# Tuning an antibody Fv against a Portibacter DUF695 protein

The target is a DUF695 domain-containing protein from Portibacter. Its site is a mostly helical surface where acidic side chains surround a small nonpolar patch.

Target sequence: MLISCTSVFSQSATGTDSSSKVPVTFLISEDDNAYGELVGNTTTSLLDVCDDAMDVAYKKWIYMLADMEEEAEAIGFDIKGLKIWINFFWNSDGSIDHIVYYPKPNSKNIEYKDFTKFLDHFAETYVLDVKAESSFAHYGSASFPTFVAQMFPERNKE

Starting Fv: VH: QVQLVESGGGLIQPGGSLRLSCAVSGFSISDYNMTWVRQAPGKGLEWVSVISVSGNTYYADSVVGRFTISRDNSKNTLYLQMNSLRAEDTAVYYCASKDVENRYSPALAYWGQGTLVTVSS VL: DIQMTQSPSTLSASVGDRVTITCRASQSVRKLLAWYQQKPGKAPKLLIYDAKKLQSGVPSRFSGSGSGTEFTLTISSLQPDDFATYYCQQLKNHRSLTFGQGTKVDIK

The two are predicted to dock like this:
Amino acid sequence: MLISCTSVFSQSATGTDSSSKVPVTFLISEDDNAYGELVGNTTTSLLDVCDDAMDVAYKKWIYMLADMEEEAEAIGFDIKGLKIWINFFWNSDGSIDHIVYYPKPNSKNIEYKDFTKFLDHFAETYVLDVKAESSFAHYGSASFPTFVAQMFPERNKE
Amino acid sequence: QVQLVESGGGLIQPGGSLRLSCAVSGFSISDYNMTWVRQAPGKGLEWVSVISVSGNTYYADSVVGRFTISRDNSKNTLYLQMNSLRAEDTAVYYCASKDVENRYSPALAYWGQGTLVTVSS
Amino acid sequence: DIQMTQSPSTLSASVGDRVTITCRASQSVRKLLAWYQQKPGKAPKLLIYDAKKLQSGVPSRFSGSGSGTEFTLTISSLQPDDFATYYCQQLKNHRSLTFGQGTKVDIK
């Protein structure tokens, strides 16, 4: 059993199959098998890429969520009150490969097909400021508003 | 079928006030961010102000405290109240909005033809 | 505010020339950049959004490239209709949607 799991994980970690049609962005309940494949193929975390510096990893995470919030306001998409579990999968250059999300029970109810399309555009245009040797991922919580302006006022000056 | 039509421009003395209007047809202004952009004679484009769907307003440093953007959703009309006008405010004023068919880009696809404001003694 | 600087301010070109206009941002705007064309007496016309995506109805001889702080607009073979002034605009900071100062493309 362990040998089979180890072999699958090793092969999944090297994944290069472009014939698989995993959506860029999806709500987890819509594609459980795709989510399982993404998790199995990614062994490096955002924290690993940040050399185990938790404050650096958290800052990159929350700054990205703040950028997402700003992009939503720019197009008139109201996401205030949205609370989600969200998993980002990045390429080694910091571009986004996949986003998978699941609403928390106390989240504002929105049209999730619209939020998925919004995340698709965010993934197309966003590059995390990192340089890594392999693809990496992070599973976290996101709540909007982010309150980054209050917590990190120095971000607005950059 | 989208049309933006500015009005309310004219000649005014320094220190005076004007209110510009932008009548919109083809979409509801309550659903999209609405923008004012100006262009002084022979000069480039200058962003002036935006009002977001949620009602937040933002202004260029050159006009903050003197100009107020607003809208009347029942008349589908955008406004720019301009107070304490200066010679430097002389420009053609455009209203503009994003492409209503492209929900992911805030780029300004729809423009009016502009209304001229001249601030001169 | 994010400052946008275009170069050149003016260029002269002939029909058929390849024309390149550069736009530099004072800080990263990622790919959130638009290009506009404006002819005298007319409102601006959107050409490119998201740095490289062509607006509907814009000829394919127009293309955009770049990300971060450096961007280019290219006209692969200049046509008589392309003599105009071109502006870039950053769309990253939706609270201050600044333009470049413009590039005038004149007939040689």

All structures and binding effects here are model predictions, and experiments might show something different. HC and LC mark heavy- and light-chain residues, numbered sequentially along each chain; target residues have no prefix.

In the starting model, HC N56, HC Y58 and LC H94 hydrogen-bond to E73, while HC P106 rests on A74 and I75. HC Y104 and LC D50 meet H121, and LC K31 lies against T125. Salt bridges join LC R30 to D67 and LC K53 to E124. This Fv is our first working design.

## Trial 1

One would expect the HC Y58I + HC P106F + LC L32V variant to bind far more weakly than the working design. It has no reliable pose, so we can only reason from the old contacts. Isoleucine cannot make the hydrogen bond from HC Y58 to E73, and phenylalanine adds bulk where proline meets A74 and I75. Valine shortens a side chain that only grazes E71 and T125. Any of these could contribute.

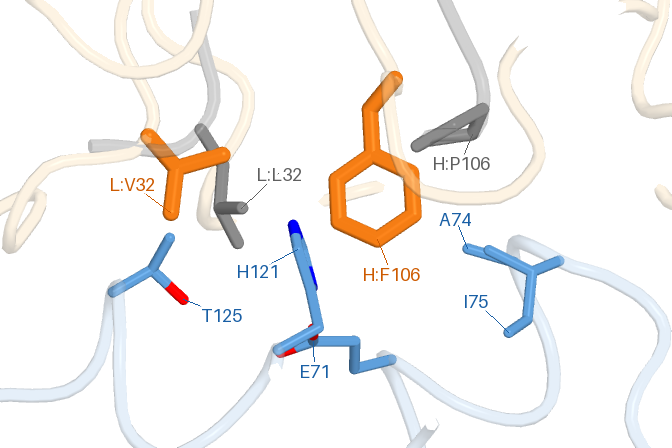
HC P106F and LC L32V near E71, A74, I75 and T125, with old side chains gray, new ones orange and target residues blue. The close-ups each come from a single predicted structure, whose polar contacts are dashed; the text counts only contacts that most of the models share.

## Trial 2

Our calculations indicate that HC S54V + HC Y58Q + LC K31Y strongly disfavors complex formation. Again the Fv cannot be placed with confidence. HC S54 only brushes E73 and K80, so the likelier costs are removing the tyrosine from E73 or putting a rigid ring against T125.

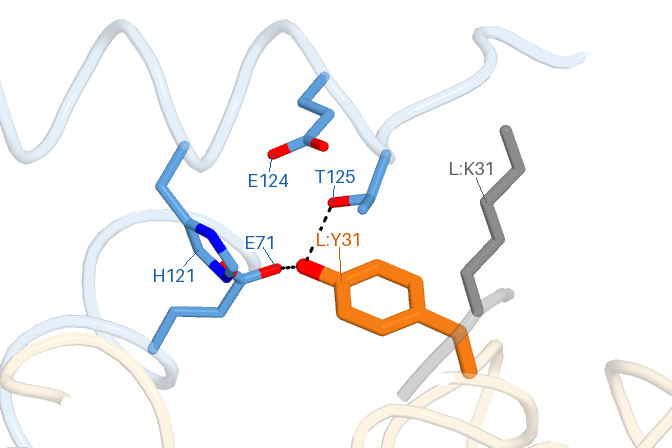
LC K31Y with E71, H121, E124 and T125.

## Trial 3

Our model estimates that HC N33R + HC S52R + HC Y58F greatly diminishes binding, and it yields no trustworthy pose. Arginines might seem suited to an acidic surface. However, HC N33 hydrogen-bonds to the backbone of E73 and A74, and HC S52 sits against E73, so there may be little room for them. Phenylalanine also lacks the hydroxyl that HC Y58 offers E73.

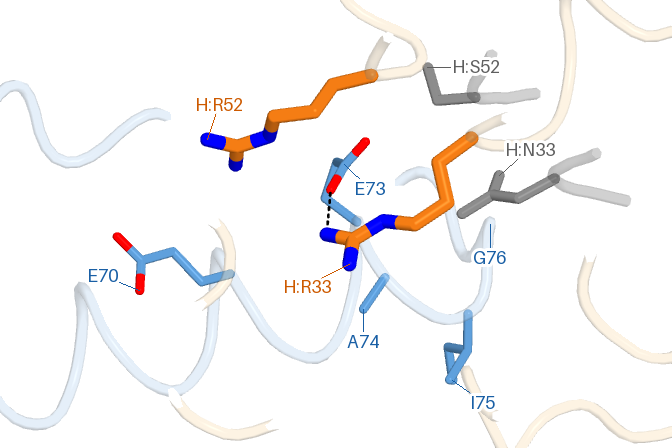
HC N33R and HC S52R beside E70, E73, A74, I75 and G76.

## Trial 4

The predicted complex with HC S54G + HC K98R + LC D50N + LC R95F is likely about as tight as that of the working design. HC R98 stays against I75 and adds a hydrogen bond to its backbone, whereas LC N50 gives up the aspartate's bond to H121. These effects may cancel, and the other mutations alter only glancing contacts. We keep the starting Fv.

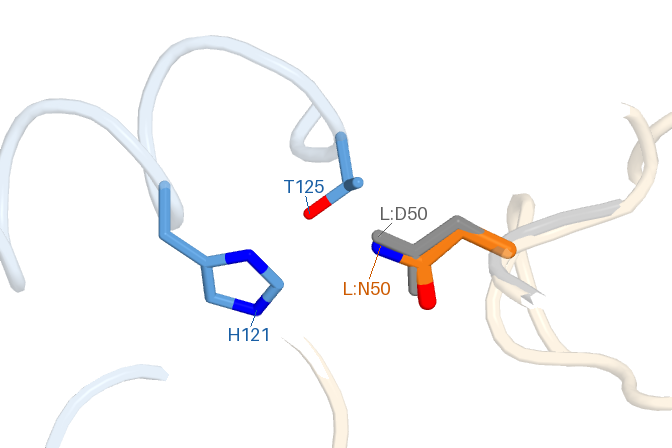
LC D50N next to H121 and T125.

## Trial 5

Following HC Y104L + LC R30F + LC K31L, the target is predicted to be bound far better. In CDR-H3, HC L104 leaves K117 but stays on H121, adding a hydrogen bond from its own backbone. In CDR-L1, LC F30 trades the D67 salt bridge for packing against D67, while keeping contact with Y126. LC L31 lies on T125 and forms a main-chain hydrogen bond with it, and LC L32 and LC D50 also close onto T125.

Replacing flexible, charged side chains with nonpolar ones may seat CDR-L1 more snugly, though this trial cannot apportion the credit. The variant becomes the working design.

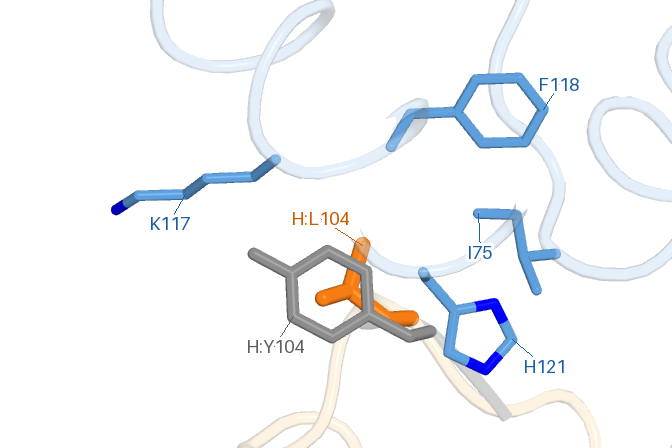
HC Y104L among I75, K117, F118 and H121.

## Trial 6

One would expect HC S54T + HC P106L to tighten binding relative to the working design. HC T54 makes no lasting contact, and HC L106 rests on A74 without the proline's contact to I75. LC R95 gains a salt bridge to E73, while HC N33, HC N56 and HC Y58 lose their hydrogen bonds to that residue. These contacts do not readily explain the gain. Both mutations are carried forward.

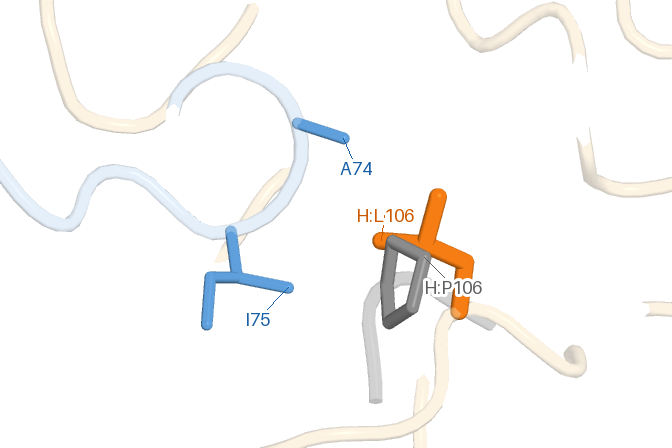
HC P106L beside A74 and I75.

## Trial 7

Our calculations indicate that HC R103G + HC L104F + LC F30L + LC R95Q heavily disfavors the complex. Glycine removes a positive charge near K117, and HC F104 spreads across I75, K117, F118 and H121, both of which look helpful. But LC L30 no longer reaches D67, LC Q95 loses the E73 salt bridge, and the bond from LC D50 to H121 disappears. Those losses, or a floppier CDR-H3, may outweigh the extra packing.

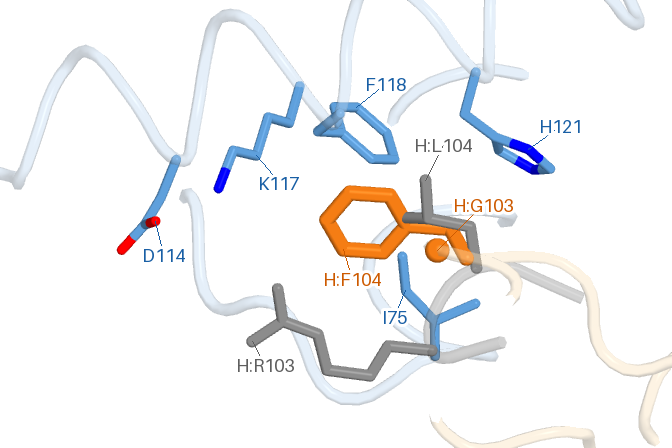
HC L104F and HC R103G with I75, D114, K117, F118 and H121.

## Trial 8

Our model estimates that HC L106F + LC L32H + LC H94N sharply reduces binding. HC F106 still meets A74, LC H32 gains a hydrogen bond to E71, and the heavy-chain bonds to E73 return. Meanwhile, LC N94 loses the histidine's packing on E73, LC F30 leaves D67, and T125 loses both its backbone bond to LC L31 and its contact with LC D50. A poorly seated light chain is a plausible cause.

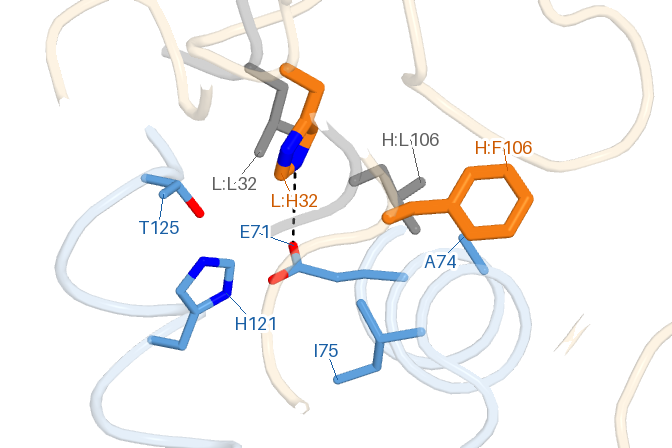
HC L106F and LC L32H near E71, A74, I75 and T125.

## Trial 9

The modelled complex with HC L106H + LC L32R is likely much looser than that of the working design. Its contacts look attractive: HC H106 covers A74 and I75, and LC R32 forms a salt bridge with E71 and a hydrogen bond with T125. However, LC D50 loses its bond to H121. Burying polar groups in place of leucines may also cost more in desolvation than the new interactions repay.

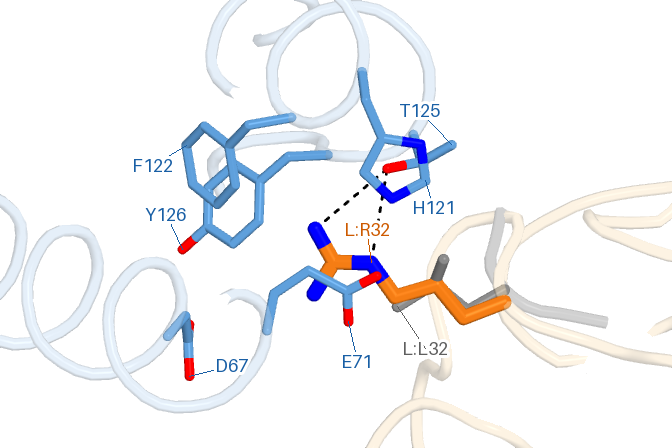
LC L32R among D67, E71, H121, T125 and Y126.

## Trial 10

Following HC L106F + LC L32S, the target is expected to be bound far worse than by the working design. No dependable pose emerges. Serine would probably forfeit the leucine's packing on T125, and phenylalanine may fit less well over A74, but their effects cannot be separated.

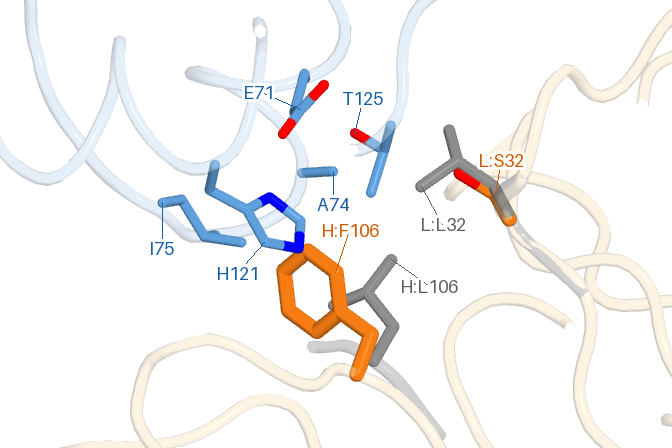
HC L106F and LC L32S laid onto the earlier design's pose, near E71, A74, I75 and T125.

## Trial 11

One would expect the HC L106Q + LC D50Y variant to bind much more weakly than the working design. Its placement is uncertain. Judging from the old contacts, glutamine brings a polar amide to the A74 methyl group, while tyrosine replaces a compact hydrogen-bond partner for H121 with a ring that may crowd H121 and T125.

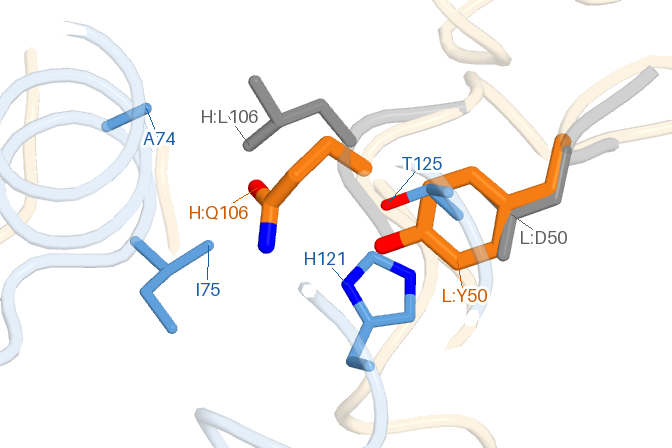
LC D50Y and HC L106Q laid onto the earlier design's pose, with A74, I75, H121 and T125.

## Trial 12

Our calculations indicate that HC L104Y + LC F30R + LC L31K, which reverses trial 5, disfavors complex formation. Yet HC Y104 touches I75, K117, F118 and H121, LC R30 regains the D67 salt bridge, and LC K31 keeps the backbone bond to T125. That bond therefore does not require leucine. The contacts do not account for the decline, though the cost of partly burying charges in CDR-L1 might.

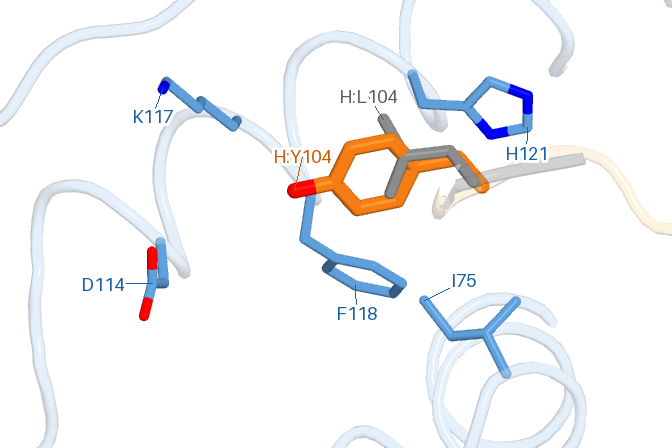
HC L104Y with I75, D114, K117, F118 and H121.

## Trial 13

Our model estimates that HC L104Y + LC F30Y leaves binding essentially unchanged. HC Y104 packs as in trial 12, while LC Y30 stays on D67 and Y126, hydrogen-bonds to D67 and reaches V127. Unless these mutations offset each other, tyrosine is acceptable at HC 104, which points to LC 30 and LC 31 as the source of the loss in trial 12. The working design remains that of trial 6.

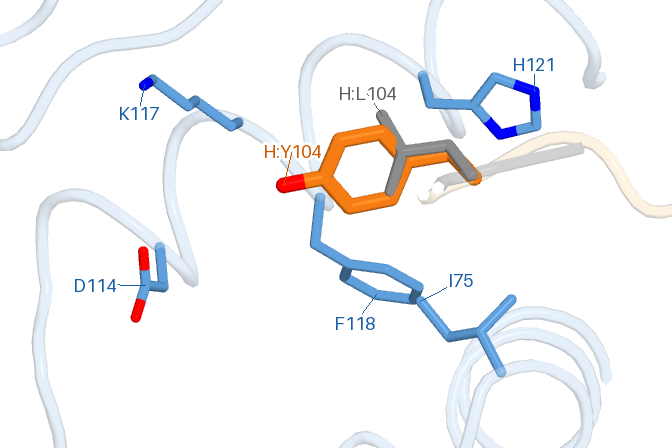
HC L104Y beside I75, K117, F118 and H121.

## Trial 14

The computed complex with HC S52L + HC K98H + HC R103K + LC N93D is likely tighter than that of the working design. HC L52 now grazes E73 and A74, and HC Y58 recovers its hydrogen bond to E73. HC K103 brushes I75 and avoids the arginine's close approach to K117. HC 98 and LC 93 make no persistent contact before or after. Reduced repulsion and the restored bond may help, but no single mutation can be credited. All four enter the working design.

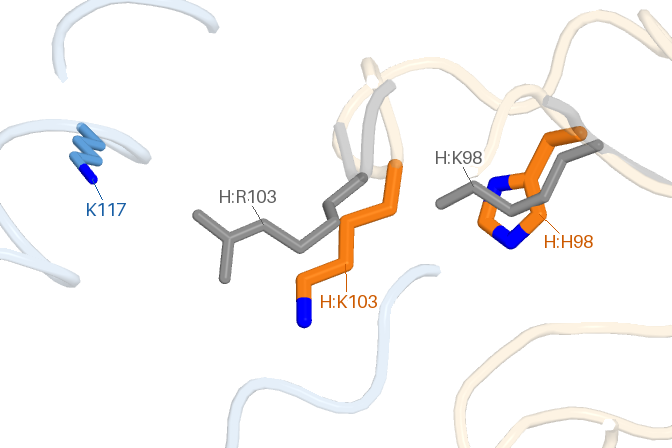
HC R103K and HC K98H shown with K117.

## Trial 15

Following HC K103G + HC L104P + LC F30L + LC R95F, the target is predicted to be bound far worse, with no convincing pose. Adjacent glycine and proline residues could reshape CDR-H3 where it meets H121, and LC F30L removes the ring lying on D67 and Y126. LC R95 has no stable contact to lose at this stage. The working design stands.

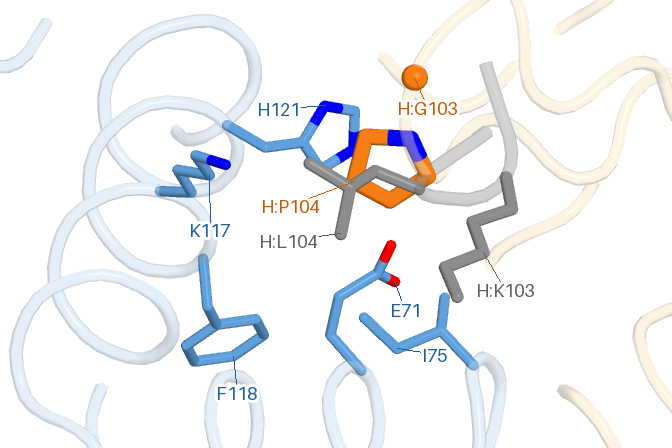
HC L104P and HC K103G near I75, K117, F118 and H121.

## What this target wants from a binder

The best design comes from trial 14 and is predicted to bind far better than the start, with a confidently modelled interface. It carries HC S52L + HC S54T + HC K98H + HC R103K + HC Y104L + HC P106L + LC R30F + LC K31L + LC N93D.

Final Fv: VH: QVQLVESGGGLIQPGGSLRLSCAVSGFSISDYNMTWVRQAPGKGLEWVSVILVTGNTYYADSVVGRFTISRDNSKNTLYLQMNSLRAEDTAVYYCASHDVENKLSLALAYWGQGTLVTVSS VL: DIQMTQSPSTLSASVGDRVTITCRASQSVFLLLAWYQQKPGKAPKLLIYDAKKLQSGVPSRFSGSGSGTEFTLTISSLQPDDFATYYCQQLKDHRSLTFGQGTKVDIK

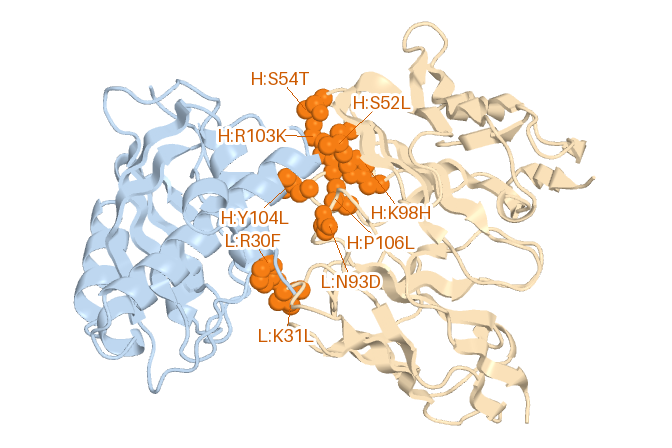
The whole final complex, with the target pale blue, the binder pale orange and side chains that differ from the start as orange spheres.

The predictions favor an uncharged, largely nonpolar CDR-L1 despite the site's acidity: an aromatic ring at LC 30 over D67 and Y126, and leucines at LC 31 and LC 32 against T125. In CDR-H3 they favor leucine at HC 106 on A74, with leucine or apparently tyrosine at HC 104 on H121. Nearby, HC V53 rests on G76, and LC H94 on E73 and A74. The favored design also keeps polar links from LC D50 to H121, LC K53 to E124, HC N33 to the A74 backbone and HC Y58 to E73.

The predictions disfavor every tested combination that replaces HC Y58 or LC L32, puts an aromatic or polar residue at HC 106, or pairs glycine at HC 103 with leucine at LC 30. Because the mutations come in groups, these are cautions rather than verdicts on single residues. Overall, the models favor preserving the fit around A74, H121 and T125 over adding salt bridges to D67 or E71.